Side-chain preferences of a minibinder against a phage integrase

A phenylalanine sits on one helix of the target, a phage integrase family protein from Actinomycetes, bringing an aromatic ring to a site that mixes leucines, charged residues and a glycine-containing loop. The binder is a 69-residue protein with three helices. All structures and binding changes described here come from computation, and none has been measured in the laboratory.

Target sequence: MLAPSEVDALRAALRTHRDRAMLEAMLLGGLRRCEVLGLRLADADAGQRRLFVAEGKGGRQRIVPVSARFFASLGKYLDQERPPSATTERVFVVLKGPRRGAPLSAAGVDEIFDGARLGRT

Starting binder: SELSPATLRRAREVWEAAAREAVARFGPDSDLSRFFRDNFDAFVRWFAKNATPGMSPERGAIDFIIRHY

Modelled complex:
Amino acid sequence: MLAPSEVDALRAALRTHRDRAMLEAMLLGGLRRCEVLGLRLADADAGQRRLFVAEGKGGRQRIVPVSARFFASLGKYLDQERPPSATTERVFVVLKGPRRGAPLSAAGVDEIFDGARLGRT
Amino acid sequence: SELSPATLRRAREVWEAAAREAVARFGPDSDLSRFFRDNFDAFVRWFAKNATPGMSPERGAIDFIIRHY
């Protein structure tokens, strides 16, 4: 995992608290992308700074402690960015366009990070 | 084709630093450690092919990790 100052530089390159929280879950929690996209609101325990992450089929979970930094980004996302009208229990949702509030998919992640085509740096 | 050798060197260094941290934090056999180990060549080739001028190696690594891990 990158040093804290390198994590800060990488986070500053992202445009939303949603995307910062996703990156932090992956790098500071070690979660795979599919695990991040599958997180439900009930899976996040900010008070104990941990996530309940499904371990494939069978309904088992692992408990993942994650840094306060992730929960700060998650809190800002939930407060400022996640549409209150979203009907899904998934944490991470589409933020703009006709599918706003729908669960974010792997294809949606690809679209967000297709910034090389758009000249983002 | 437009990236300097120095930029590609920095990209390798960024990836290797992330790999060392994953090993230190999660152990050498963790999913994240295996991902960094198994995808070093793929990341460098992808970055060389797909990075725009001015894209930092750190941003390239983020894009690759989020898209492929």

Each step is compared with the running best, initially the starting binder. Substituted residues always belong to the binder.

The first step changes Thr52 to Tyr, Ile65 to Val and Tyr69 to Gln. In this variant, predicted recognition of the target is far poorer, and no reliable complex emerges. Ile65, in the third helix, originally touches target Leu27, while the terminal Tyr69 lies against target Met26, Gly30, Leu31 and Arg32 and hydrogen-bonds to the Gly30 backbone. Both replacements offer less nonpolar surface, which may explain the loss.

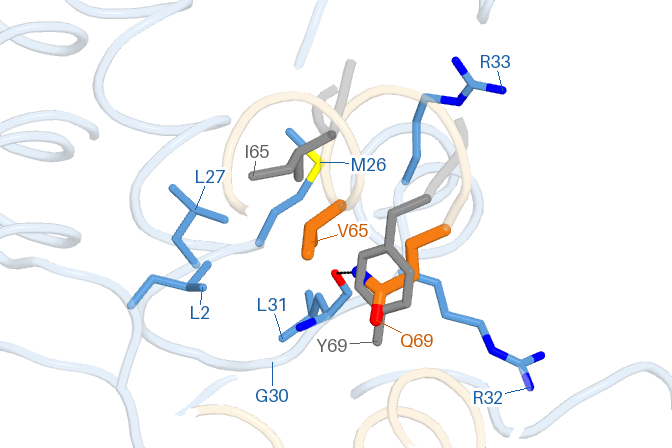
Tyr69 to Gln and Ile65 to Val near target Met26, Leu27 and Gly30, with old side chains gray, new ones orange and target residues blue. Throughout, dashed lines are the polar contacts of just the one model drawn; the text counts only contacts that most of the models share.

Assuming the binder instead acquires Arg25 to Lys, Phe36 to Asp and Ile65 to Phe, the complex is expected to be much less stable. Its arrangement becomes uncertain. Lysine may not reproduce the hydrogen bond from Arg25, in the first helix, to the backbone of target Leu28. Phe36 has no lasting target contact, but a charge there could disturb the binder's second helix.

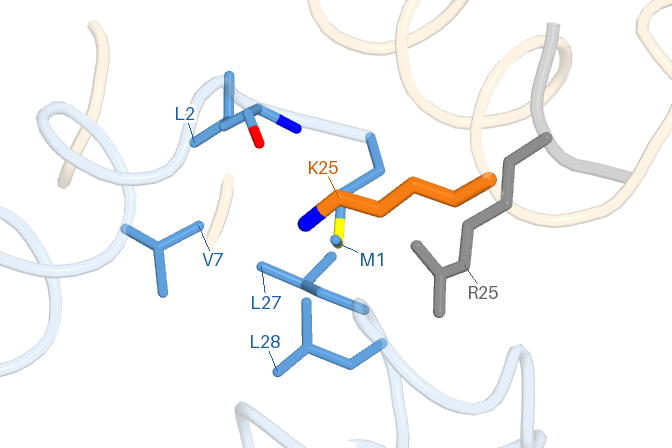
Arg25 to Lys, laid onto the earlier pose, near target Leu27 and Leu28.

Glu21 to Phe, Phe26 to Asn and Arg59 to Glu together appear strongly detrimental to predicted binding. The model finds no dependable placement. Glutamate should relieve the repulsion between Arg59 and target Arg120, but the first helix gives up the side chains that meet target Met1 (Glu21) and Gly29 and Gly30 (Phe26).

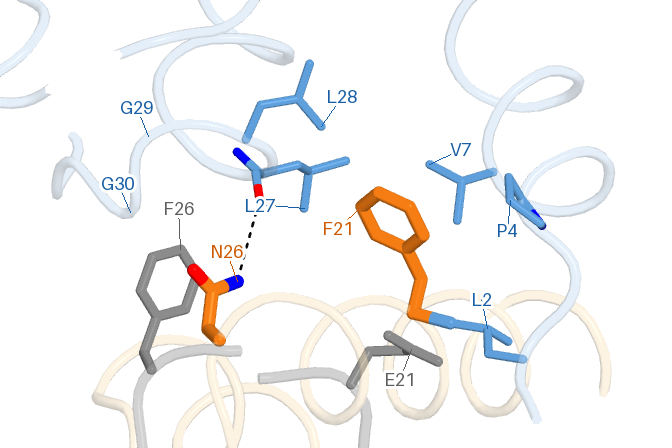
Glu21 to Phe and Phe26 to Asn near target Leu28, Gly29 and Gly30.

With Arg59 to Met and Tyr69 to Ile, modelled recognition is poorer than in the running best. The binder shifts, and Met59 trades an unfavorable charge pairing for contact with target Ala13 and Phe113. Ile69 still touches target Met26 and Arg32, but it misses Gly30 and Leu31 and has no hydroxyl for hydrogen bonding.

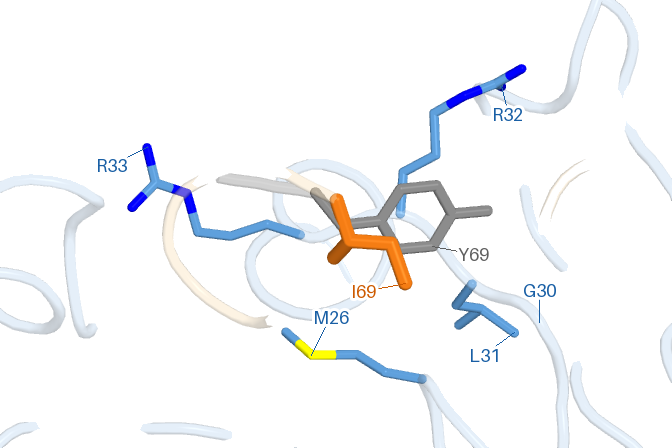
Tyr69 to Ile beside target Met26, Gly30, Leu31 and Arg32.

Given Arg25 to Trp, Leu32 to Ile and Tyr69 to His, the predicted complex is much less stable. No trustworthy structure results. Leu32 only grazes target Gly30, so the likelier causes are the replacement of the two residues that hydrogen-bond to the target backbone at Leu28 and Gly30.

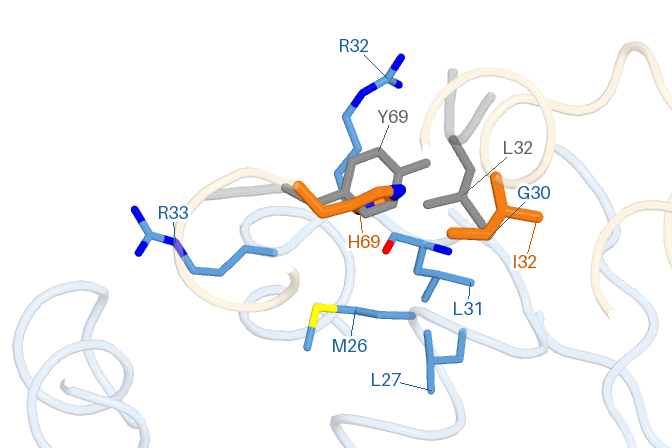
Tyr69 to His and Leu32 to Ile near target Met26, Leu27 and Gly30.

Asp31 to Phe, Asp63 to Lys and Arg67 to Glu appear highly detrimental in the model. The binder's position is unresolved. Phe31 cannot keep the salt bridge from the second helix to target Arg32, and Glu67 may place a negative charge near target Asp110.

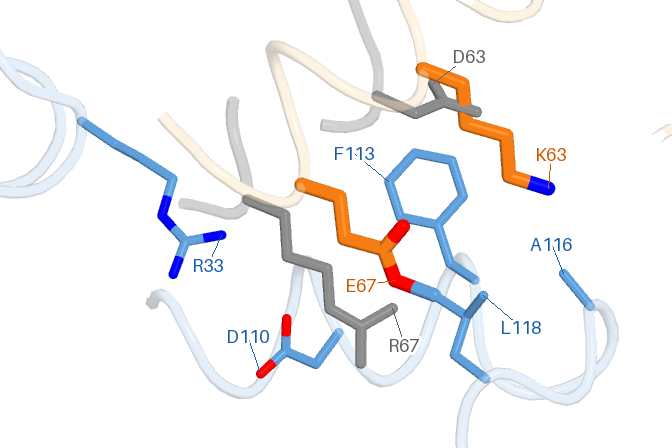
Arg67 to Glu and Asp63 to Lys near target Arg33, Asp110 and Phe113.

In the variant with Glu58 to Ile and Ile66 to Gln, predicted recognition is far poorer. Again there is no credible complex. Glu58 has no persistent contact, whereas Ile66 rests against target Leu23 and Phe113, a nonpolar setting that probably suits an amide badly.

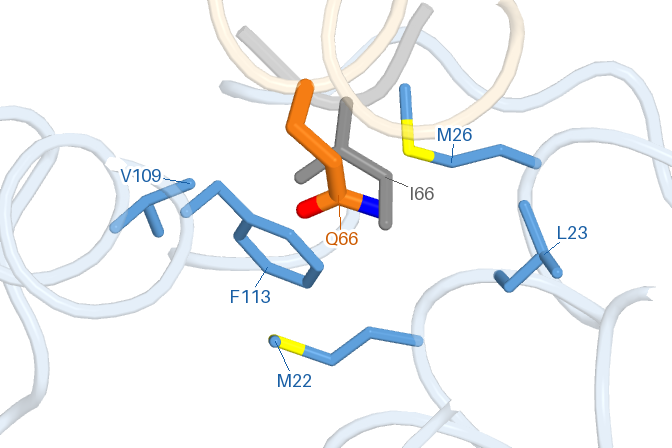
Ile66 to Gln, laid onto the earlier pose, near target Leu23 and Phe113.

Should the binder acquire Glu21 to Leu and Arg67 to Glu, the complex is expected to be much less stable. The binder cannot be placed reliably. Arg67 originally makes a backbone hydrogen bond to target Arg33. A second loss with Glu67 suggests that an acid is unwelcome here, although the change beside target Met1 may contribute.

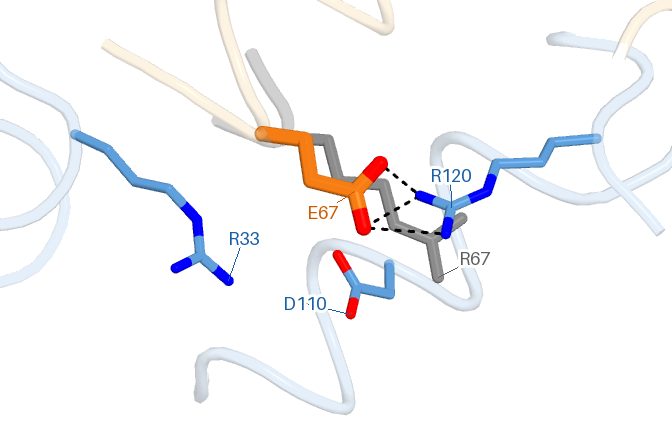
Arg67 to Glu near target Arg33, Asp110 and Arg120.

Arg59 to Met and Arg67 to Lys appear strongly beneficial to predicted binding, and both are carried forward. In a shifted pose, Met59 meets target Ala13, Leu14 and Phe113, and the repulsion from Arg120 is gone. Lys67 lies against target Asp110 and forms a salt bridge with Asp114, despite the nearby positive charge of Arg117. Both changes make chemical sense, but neither is tested alone.

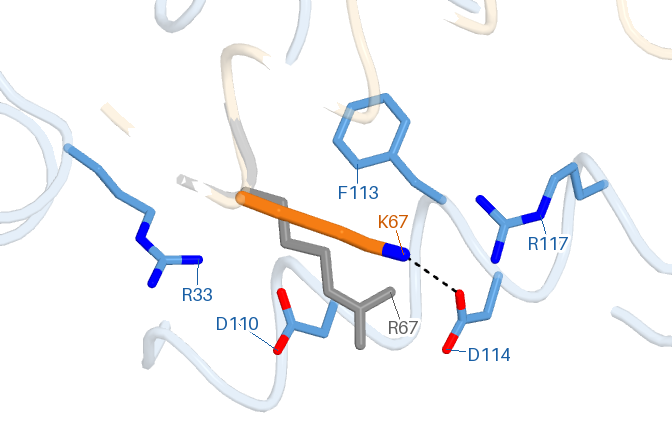
Arg67 to Lys among target Asp110, Asp114 and Arg117.

With Leu32 to Glu and Lys67 to Gln, modelled recognition is far poorer than in the new running best. No well-defined complex remains. Neutral glutamine cannot form the salt bridge to target Asp114, and Glu32 puts a charge where leucine now touches target Leu27.

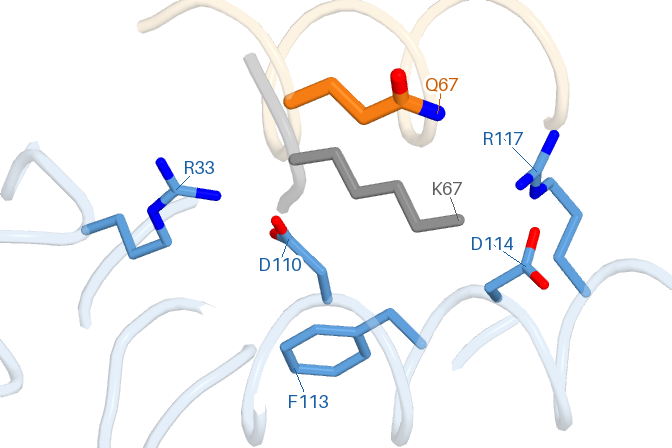
Lys67 to Gln near target Asp110 and Asp114.

Assuming Arg34 to Glu, Asp63 to Phe and His68 to Asn, the complex is predicted to be more stable, and this variant becomes the running best. The pose moves again. Position 63 gives up a salt bridge with target Arg117, but its new ring contacts target Leu10, Phe113, Ala116 and Arg117, plausibly burying more nonpolar surface. Glu34, in the second helix, gains a salt bridge to target Lys57. Position 68 has no lasting contact before or after.

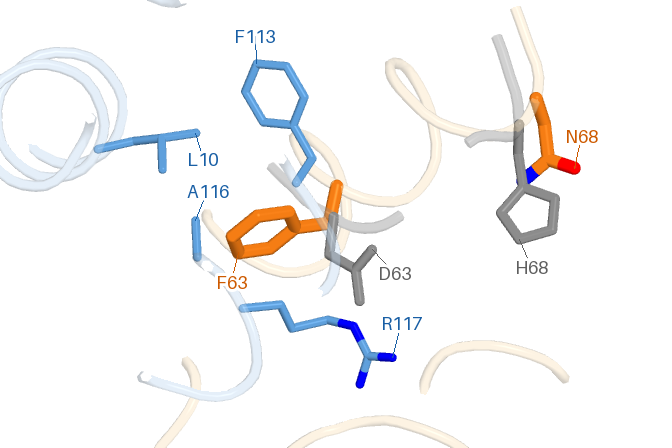
Asp63 to Phe and His68 to Asn, with target Leu10, Phe113, Ala116 and Arg117.

Asp29 to Thr, Ser56 to Asn and Tyr69 to Phe appear very detrimental to computed binding. The two loop substitutions change little: position 29 stays clear of the target, and Asn56 keeps the hydrogen bond to target Glu6. Phe69, however, loses contact with target Met26 and the hydrogen bonds to Gly30 and Arg33, suggesting that the tyrosine hydroxyl helps seat this end of the binder.

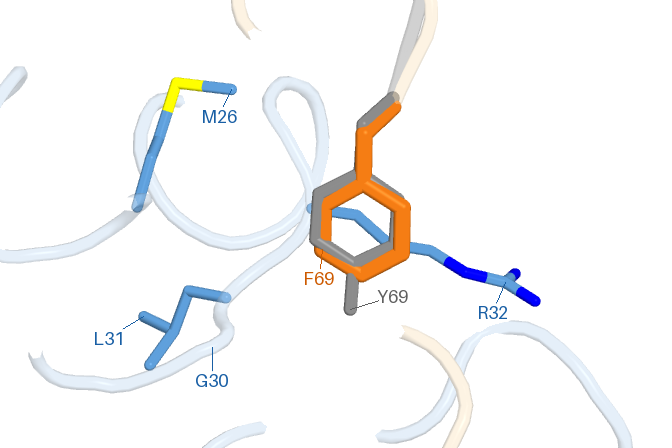
Tyr69 to Phe beside target Met26, Gly30, Leu31 and Arg32.

In the variant with Thr7 to Glu and Phe63 to Asp, predicted recognition is far poorer. Position 7 does not engage the target. Asp63 recovers its salt bridge to target Arg117, but abandons Leu10, Phe113 and Ala116 and sits near the like-charged Asp114. Binder Trp46, Asn50 and Met55 also lose Arg117. The ion pair seems a poor exchange for the ring.

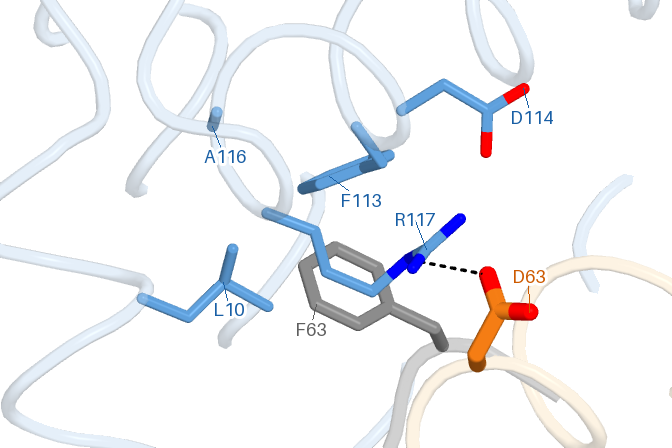
Phe63 to Asp near target Phe113, Asp114 and Arg117.

If the binder acquires Met55 to Tyr and Phe63 to Tyr, the complex is expected to be much less stable. Loop residue 55 moves from target Arg117 to Leu118, and Tyr63 retains only Phe113. The first helix also loses its hydrogen bonds to target Met1 and Leu28. The added hydroxyl at position 63 may fit poorly in this largely nonpolar patch.

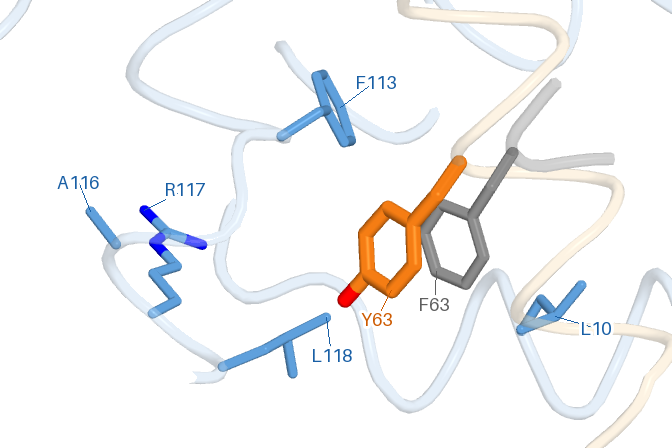
Phe63 to Tyr near target Leu10, Phe113 and Arg117.

Ala18 to Pro and Ile66 to Val appear strongly detrimental to predicted binding. The shorter Val66 keeps target Phe113 but exchanges Leu23 for Met26 and Leu27. Pro18 loses the contact with target Leu2 and probably distorts the first helix, whose hydrogen bonds to Met1 and Leu28 disappear.

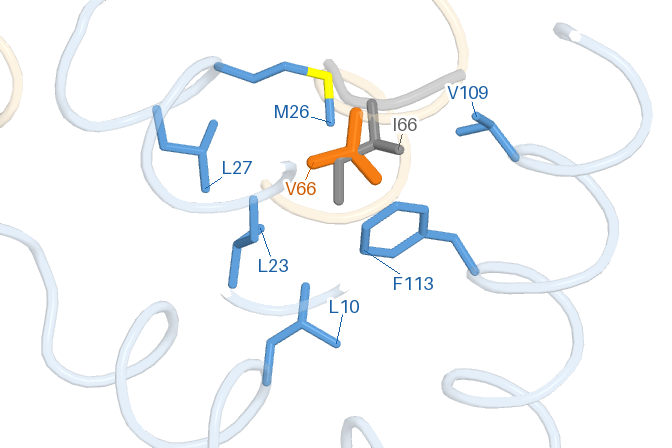
Ile66 to Val among target Leu23, Met26, Leu27 and Phe113.

With Glu2 to Pro and Phe40 to Gln, modelled recognition is improved, and both substitutions are kept. Neither position, one in the opening loop and one in the second helix, has a lasting target contact before or after, so the contacts do not explain the gain.

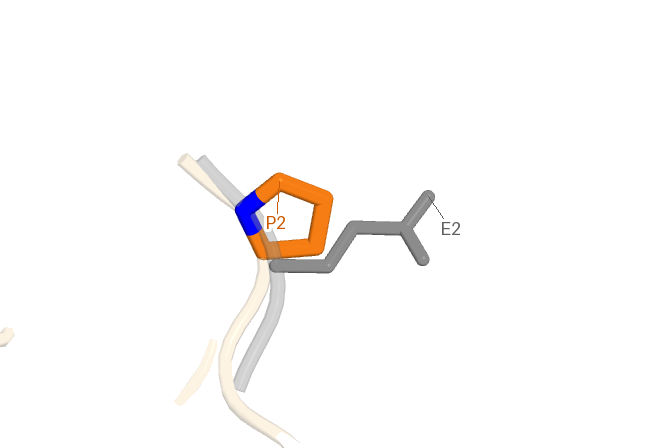
Glu2 to Pro, with no target residue close enough to be drawn.

Given Phe26 to Tyr, Met59 to Leu and Phe63 to Leu, the predicted complex is much less stable. Tyr26 hydrogen-bonds to the backbone of target Leu28 but leaves Gly29 and Gly30. Leu59 keeps target Leu10 while trading Glu6 for Arg120. Leu63 touches only Arg117, suggesting that nonpolar character is insufficient without the size and shape of phenylalanine.

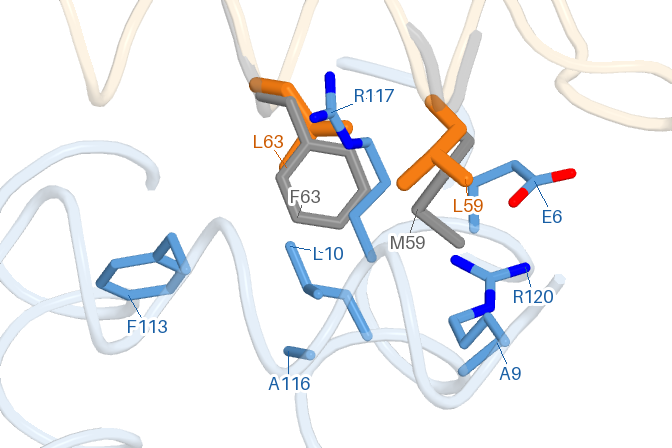
Phe63 to Leu and Met59 to Leu near target Leu10, Phe113 and Arg117.

The best design overall carries Pro2, Glu34, Gln40, Met59, Phe63, Lys67 and Asn68. It is predicted to bind far better than the starting binder, and its interface is modelled with confidence.

Final binder: SPLSPATLRRAREVWEAAAREAVARFGPDSDLSEFFRDNQDAFVRWFAKNATPGMSPEMGAIFFIIKNY

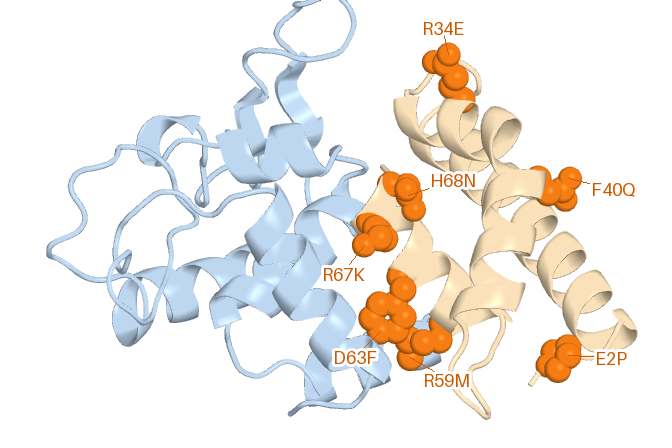
The final complex, with the target pale blue, the binder pale orange and side chains that differ from the start as orange spheres.

Because substitutions arrive in groups, individual preferences remain inferences. The predictions favor a third helix that presents Met59, Ile62, Phe63, Ile65 and Ile66 to the nonpolar surface formed by target Leu10, Leu23, Leu27 and Phe113. They favor tyrosine at binder position 69, with its ring against target Met26 and the adjacent loop and a hydrogen bond to the Gly30 backbone. Binder Phe26 covers the glycines of that loop, and Arg25 reaches the backbone of target Leu28. Around this core, the favored design pairs opposite charges: binder Lys67 with target Asp110 and Asp114, Asp31 with target Arg32, and Glu34 with target Lys57. The predictions argue against replacing Tyr69 or Phe63, even with close relatives, against smaller or polar residues at position 66, against glutamate or glutamine at position 67, and against proline within the first helix.